# Mutating a nanobody against an actinomycete head-to-tail stopper

The target is a head-to-tail stopper protein from Actinomycetes, possibly a single domain of it.

Target sequence: MDYSSIYGLEGVYLEDSYVLSILETPGRFVFVLDAVLTPEHSQYRPPRPGEQYCYEQAHLDFEEVTEICWLRKVFSESRDATGSVDLGNIDTLTSNGNRYTITGDWGEVEVLSSKRPRFRLQGP

Starting nanobody: QLQLVESGGGLVQAGGSMRLSCAASGTISNALLGWHRQAPGKQRELVAKIYEDLSFYDDSVKGRFTISRDNTKNTVYLQMNSLKVEDTAVYYCAAIIGGGGRKTYWGQGTQVTVSS

Folding the sequences together gives this model.
Amino acid sequence: MDYSSIYGLEGVYLEDSYVLSILETPGRFVFVLDAVLTPEHSQYRPPRPGEQYCYEQAHLDFEEVTEICWLRKVFSESRDATGSVDLGNIDTLTSNGNRYTITGDWGEVEVLSSKRPRFRLQGP
Amino acid sequence: QLQLVESGGGLVQAGGSMRLSCAASGTISNALLGWHRQAPGKQRELVAKIYEDLSFYDDSVKGRFTISRDNTKNTVYLQMNSLKVEDTAVYYCAAIIGGGGRKTYWGQGTQVTVSS
């Protein structure tokens, strides 16, 4: 199942959204995003001058995580801020039961959770 | 242009504590904030980062260091406890603000020296 059917991701286009950071804490796995909103999103606004899309800071939050398995990890935390602005995009987000597989230039990770991930805009 | 200014560094004895502060020239409420450090002859490395109420720590400091922030003062802090000689470095505050450009803003750094 691709992410287009996940509640809360209507009007979000992950393939052109940028991953700013990945945070792993007990029971949680979080992508911090500069997310692309489409006109179907309730918080959509026209793109800023010089931007192709409406970008808004957000996070994609996996809760009640019981296992995290990195199949491929091609970034290091010490290099996140050395001059690189972002880790790339989320190329795919798919699920099979409670197993979510997320891929991008930063790697490939499986996240086991009984809850669907939640998308949240960074509010005022 | 966001400006970051670190303070609170200095000389401290091993086992001691120190708190670093980073004052921002504007709002940080929507920023990914972090502390990095660079020891002589080494690459700059992430120490801790915070986004909203979510924090991450490098394994070398986990349990000893705490990142926090006060959005009303536009300030991010690093509380460093149980300091070791290997914590000696220049500590830099960093902020990433999403949207148009996704720039990382850096402070000038503050020296922390831990003596045995």
């Amino acid at each position: 199942m691709d992410y287009s059917s996940i509640y809360g991701l209507e009007g979000v286009y992950l393939e052109d959204s940028y991953v700013l950071s990945i945070l792993e804490t007990p029971g949680r796995f979080v992508f911090v995003l500069d997310a692309v909103l489409t006109p179907e999103h309730s918080q959509y606004r026209p793109p800023r001058p010089g931007e192709q899309y409406c970008y808004e800071q957000a996070h994609l939050d996996f809760e009640e995580v019981t296992e995290i398995c990195w199949l491929r990890k091609v970034f290091s935390e010490s290099r996140d801020a050395t001059g690189s602005v972002d880790l790339g995009n989320i190329d795919t987000l798919t699920s099979n039961g409670n197993r979510y597989t997320i891929t991008g230039d930063w790697g490939e990770v499986e996240v086991l959770s009984s809850k669907r991930p939640r998308f949240r805009l960074q509010g005022p | 242009q966001l400006q970051l200014v670190e303070s609170g560094g200095g000389l401290v004895q091993a086992g001691g504590s120190m708190r670093l502060s980073c004052a921002a020239s504007g709002t940080i409420s929507n920023a990914l904030l972090g502390w990095h450090r660079q020891a002589p002859g080494k690459q700059r490395e992430l120490v801790a980062k915070i986004y909203e109420d979510l924090s991450f720590y490098d394994d070398s400091v986990k349990g000893r260091f705490t990142i926090s922030r006060d959005n009303t003062k536009n300030t991010v802090y690093l509380q460093m406890n149980s300091l070791k000689v290997e914590d000696t470095a220049v500590y830099y505050c960093a902020a990433i603000i999403g949207g148009g450009g996704r720039k990382t803003y850096w402070g000038q750094g503050t020296q922390v020296t831990v003596s045995s």

The site spans strands bearing nonpolar L20, L23, V30 and V32 among polar S21, D34, Q57 and H59. Target loops around D80 and Q122 complete it. Numbering runs sequentially along each chain and follows no antibody scheme.

All structures and binding effects here are inferred by computation, not observed. Each round mutates the template, the best design so far.

## Round 1: F56E

Per the model, F56E in CDR2 strengthens binding, and it enters the template. Phenylalanine rests against target E77, whereas glutamate lies near the similarly charged target E24. Elsewhere, binder Y51 gains a hydrogen bond to target H59, and binder H36 leaves target A81. The glutamate's own contacts do not explain the gain.

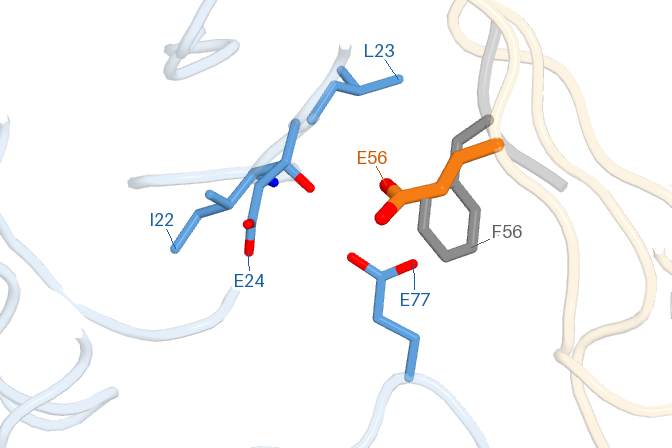
F56E beside target I22, L23, E24 and E77, with the old side chain gray, the new one orange and target residues blue. Throughout, dashed lines are the polar contacts of just the one model drawn; the description keeps to bonds found in a majority of the models.

## Round 2: T104V

Following T104V in CDR3, the complex is predicted to be more stable, and the mutation is kept. Threonine only grazes target V85, while valine settles against target G83. Replacing a hydroxyl with a methyl may let this position fit the loop with less cost in shedding water.

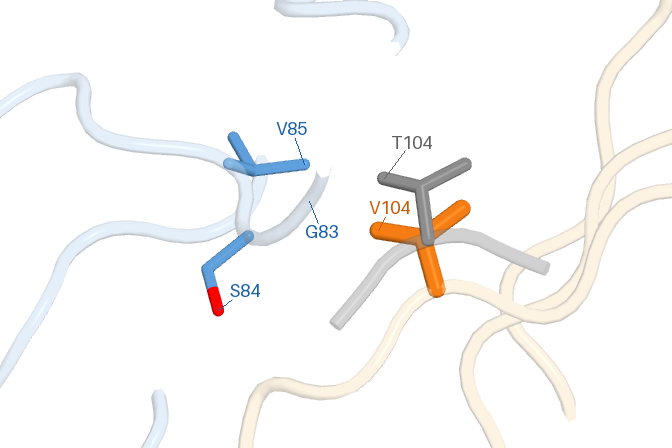
T104V beside target G83, S84 and V85.

## Round 3: L54N

L54N in CDR2 probably impairs binding severely, by the model's estimate. Leucine lies against target T25, R28 and V30. Asparagine retains R28 and hydrogen-bonds to T25, but loses V30. Nonpolar coverage seems to be worth more than this bond and the new backbone bonds made by CDR3.

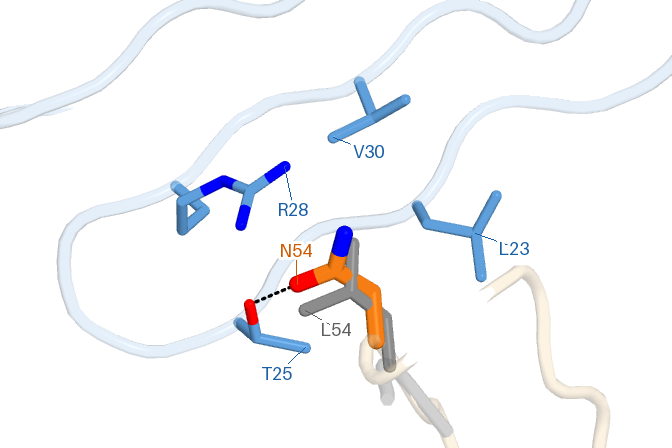
L54N among target L23, T25, R28 and V30.

## Round 4: E52Q

For E52Q in CDR2, predicted affinity is about level, so the template stands. Glutamate skims target H59 and Q122, and glutamine forms a hydrogen bond to Q122. Binder R102 also gains a salt bridge to target D86. These polar contacts may do little more than replace interactions with water.

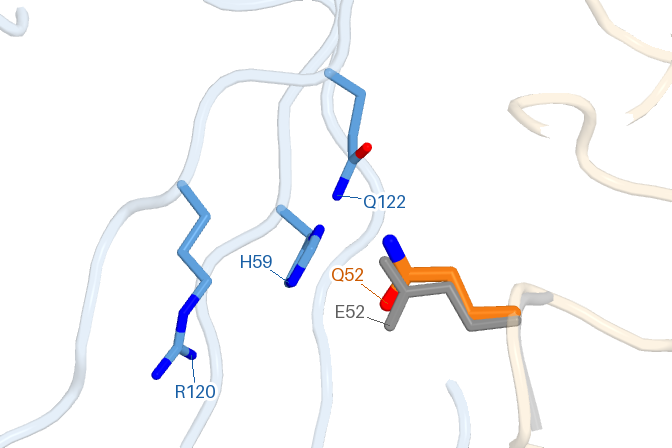
E52Q near target H59, R120 and Q122.

## Round 5: Y51R

Y51R in CDR2 is predicted to be a major setback. Tyrosine fits against target L23, V32, H59 and Q122, hydrogen-bonding to the last two. Arginine cannot be placed reliably, so its contacts are unknown. A flexible, charged chain presumably replaces poorly a ring that serves both nonpolar and polar neighbors.

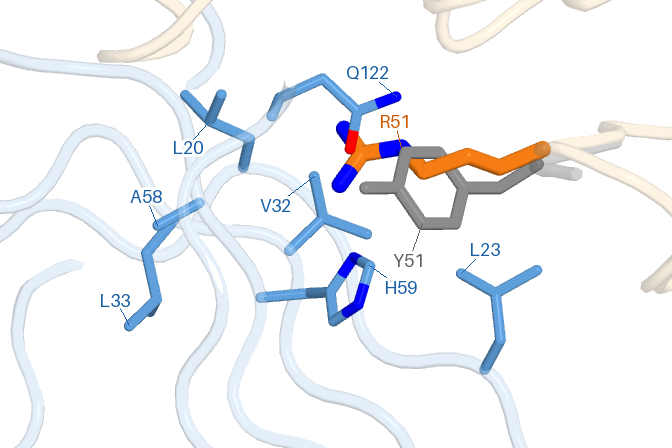
Y51R, overlaid on the earlier design's pose, among target L20, L23, V32, H59 and Q122.

## Round 6: E56L

Modelled binding falls with E56L in CDR2. In the current template, glutamate touches target L23 and hydrogen-bonds to the backbone of target E24, despite the nearby negative charges of E24 and E77. Leucine keeps only the L23 contact, suggesting that the polar interaction outweighs any relief from repulsion.

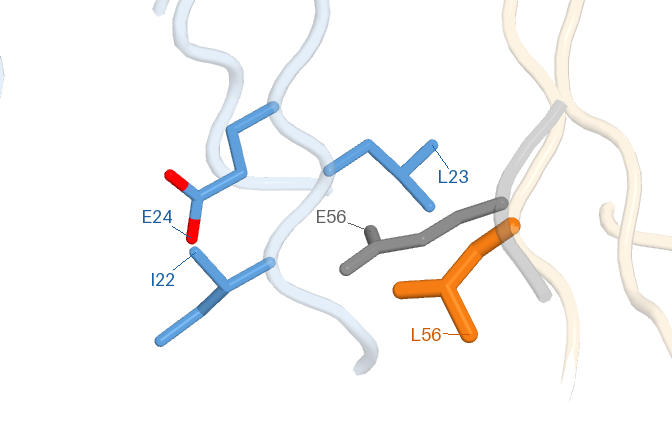
E56L beside target I22, L23 and E24.

## Round 7: G99Y

After G99Y in CDR3, the computed complex is about as stable as before, and glycine stays. Glycine brushes target R48, while tyrosine finds no lasting partner, so the added ring appears to contribute little.

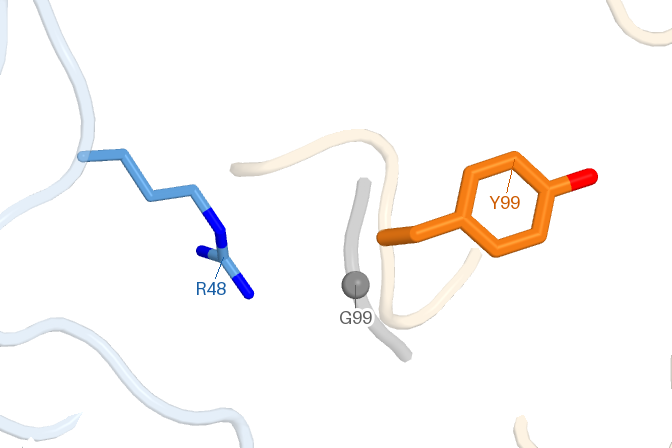
G99Y with target R48.

## Round 8: E56Y and V104W

Together, E56Y and V104W are expected to impair binding. Tyrosine leans on target E77, giving up glutamate's contacts with target L23 and the E24 backbone. Tryptophan trades valine's fit against target G83 for a glancing touch on S84. Either change could be responsible.

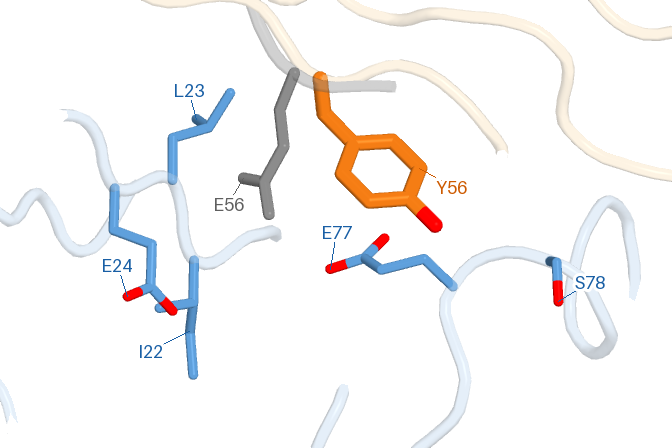
E56Y near target L23, E24, E77 and S78.

## Round 9: E56H

E56H registers a drop in predicted affinity. Histidine contacts and hydrogen-bonds to target E77, but lacks glutamate's hold on target L23 and the E24 backbone. Glutamate thus outperforms phenylalanine, leucine, tyrosine and histidine, perhaps through that backbone bond, although it does not appear in every model.

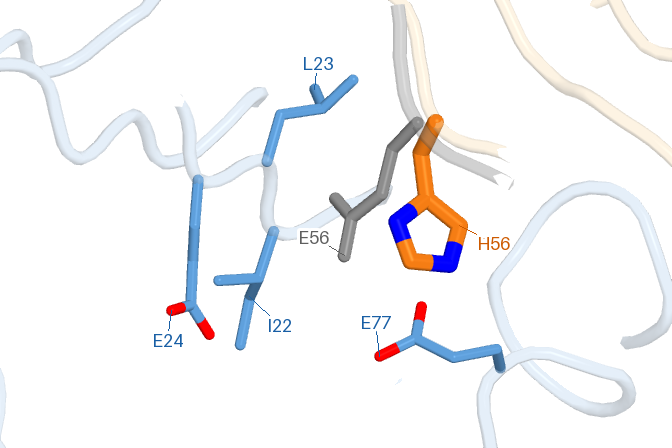
E56H beside target I22, L23, E24 and E77.

## Round 10: E52T and I97L

Pairing E52T in CDR2 with I97L in CDR3 is likely an improvement, according to the model, and both join the template. Threonine, like glutamate, hardly reaches target Q122, and position 97 keeps its backbone bond to target Q57. Binder N30 gains contact with target P124, and binder G99 gains a backbone bond to Q57. The benefit may be indirect and cannot be assigned to either mutation.

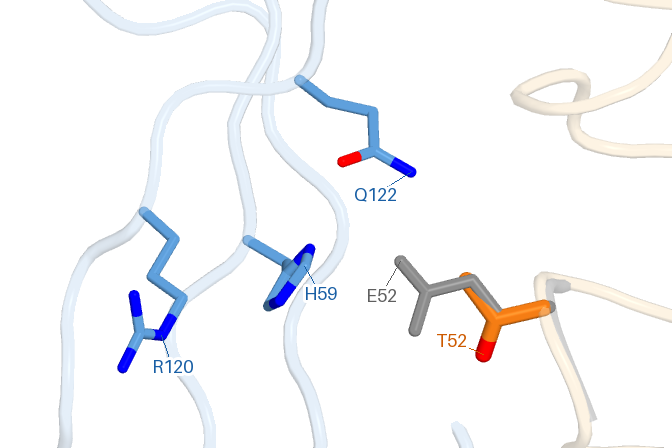
E52T near target H59, R120 and Q122.

## Round 11: N30L and D58T

With N30L in CDR1 and D58T in CDR2, modelled binding weakens. Asparagine hydrogen-bonds to target Q122 and the backbones of G123 and P124. Leucine still touches Q122 and bonds to target Q57 through its backbone, but its side chain cannot hydrogen-bond. Position 58 loses only a faint contact with target S78. The lost asparagine network is the likelier cause, though it is not isolated.

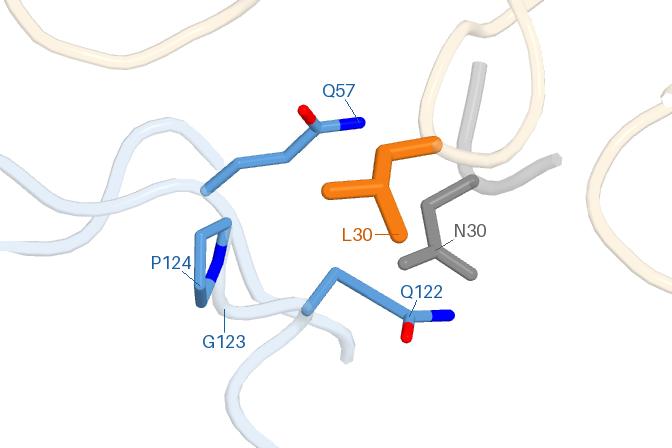
N30L beside target Q57, Q122, G123 and P124.

## Round 12: K49I and L54V

Following K49I and L54V in CDR2, the predicted complex is far less stable. Lysine forms a salt bridge with target D80, hydrogen-bonds to S21 and the I22 backbone, and lies along L23. Isoleucine makes only marginal contacts. Valine, shorter than leucine, keeps target L23 but loses T25, R28 and V30. The pose shifts, and binder N30 loses its hydrogen bonds. Both mutations plausibly contribute.

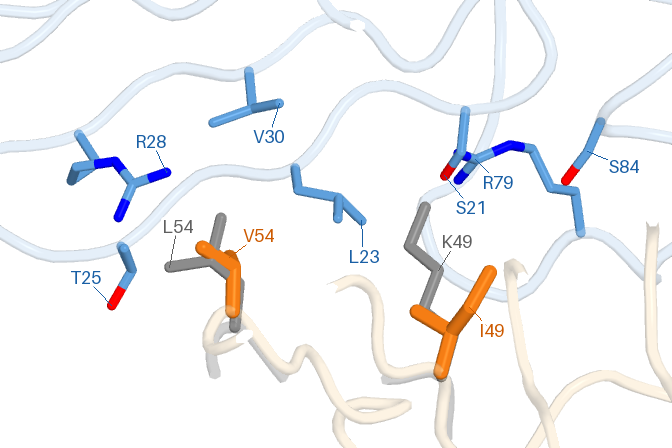
L54V and K49I among target S21, L23, T25, R28, V30 and S84.

## Round 13: G100T

G100T in CDR3 is expected to impair binding greatly. Glycine scarcely meets target Q57, and threonine has no consistent contact. Meanwhile, binder G99 loses its backbone bond to Q57, and binder W106 parts from target T82. Glycine may permit a loop shape that a branched side chain disfavors.

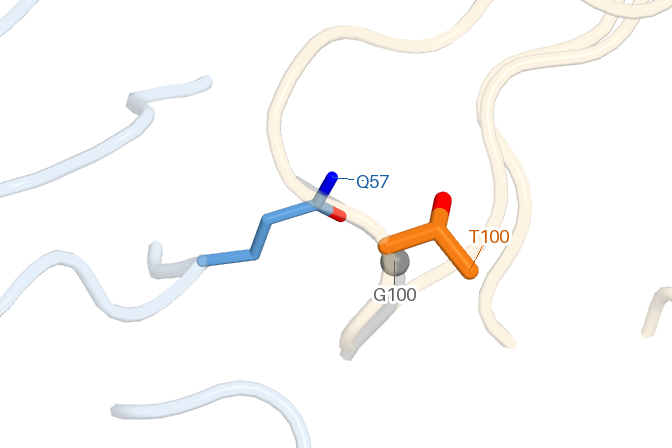
G100T with target Q57.

## Round 14: L97I and K103S

Computed affinity reads lower for L97I with K103S, both in CDR3. Position 97 loses its backbone bond to target Q57, while neither residue at 103 engages the target steadily. New backbone bonds form elsewhere, but binder N30 loses its bonds to target Q122 and P124. This fits a preference for leucine at 97, although K103S could also be responsible.

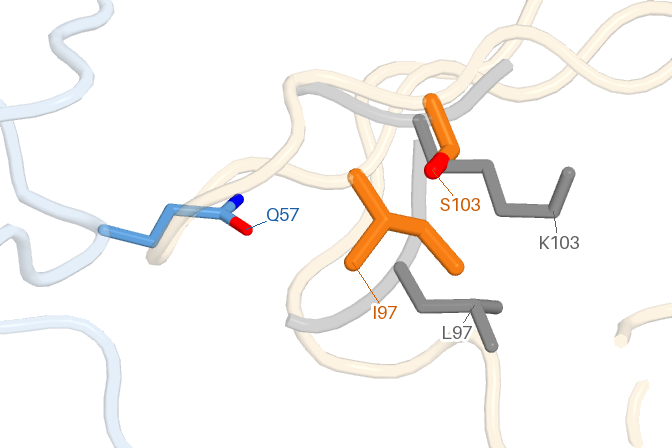
L97I and K103S with target Q57.

## Round 15: K49T and D58H

K49T with D58H in CDR2 is likely a large setback in modelled binding. Threonine preserves contact with target L23 but none of lysine's bonds to S21, I22 and D80, probably because it is short and uncharged. Histidine loses aspartate's light touch on target S78. The contacts implicate position 49 without excluding 58.

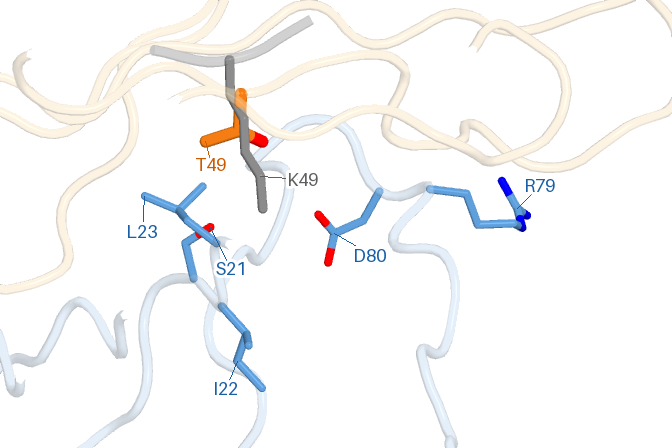
K49T among target S21, I22, L23, R79 and D80.

## Round 16: D58Q

Per the model, D58Q in CDR2 leaves binding about where it was, and aspartate is retained. Glutamine exchanges a marginal contact with target S78 for packing against E77, while binder H36 loses contact with target T82. These changes may offset each other.

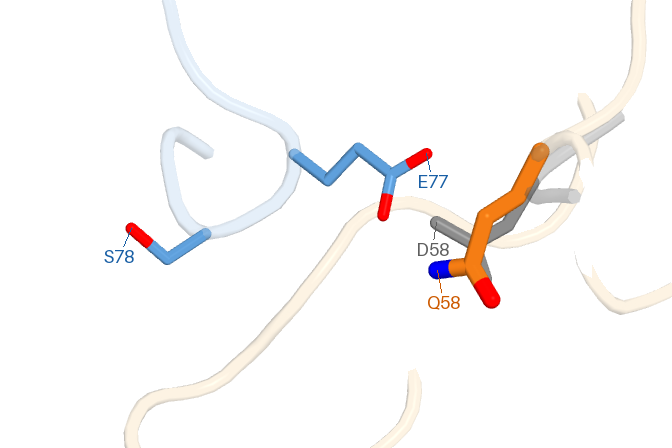
D58Q near target E77 and S78.

## Round 17: K49N

After K49N in CDR2, the complex is predicted to be less stable. Asparagine just reaches target S21, forfeiting lysine's hydrogen bonds, its packing against L23 and its salt bridge to D80. Binder N30 also disengages from target Q122. This single mutation supports the inference that lysine's reach and charge suit this spot.

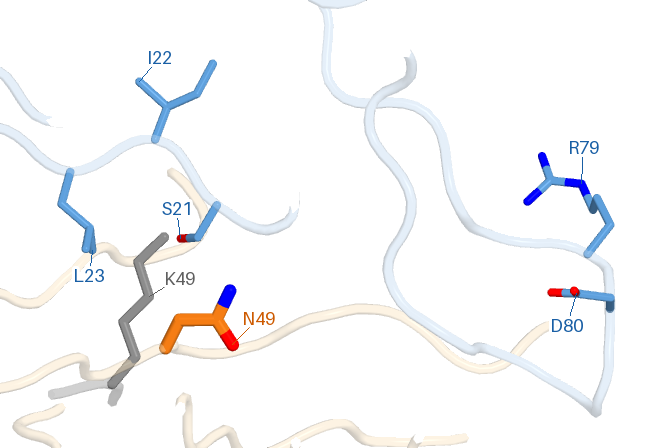
K49N among target S21, I22, L23, R79 and D80.

## The resulting design

The best design is the template from round 10, carrying E52T, F56E, I97L and T104V. It is predicted to bind far better than the starting nanobody, with moderate confidence in the modelled interface.

Final sequence: QLQLVESGGGLVQAGGSMRLSCAASGTISNALLGWHRQAPGKQRELVAKIYTDLSEYDDSVKGRFTISRDNTKNTVYLQMNSLKVEDTAVYYCAAILGGGGRKVYWGQGTQVTVSS

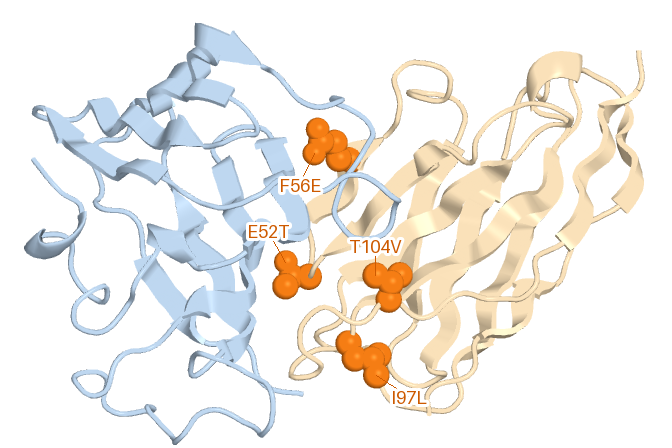
The whole final complex, with the target pale blue, the binder pale orange and side chains that differ from the start as orange spheres.

## What this target wants

The predictions favor an interface anchored by CDR2. Binder K49 supplies a long, positive side chain for target S21, I22 and D80. Binder Y51 offers a hydrogen-bonding aromatic ring to target L23, V32, H59 and Q122, and binder L54 gives nonpolar cover near target V30.

Around this core, they favor glutamate at binder position 56, valine at 104 against the target loop, and glycine at 100. Support for a hydrogen-bonding amide at 30, threonine at 52 and leucine at 97 comes only from paired mutations. The CDR3 backbone bonds to target Q57, and binder R102, never mutated, pairs with target D34.

The predictions disfavor short, neutral replacements for binder K49, arginine at 51, asparagine at 54, aromatic residues or leucine at 56, and threonine at 100. Glutamine at 52 or 58 and tyrosine at 99 bring no clear predicted gain.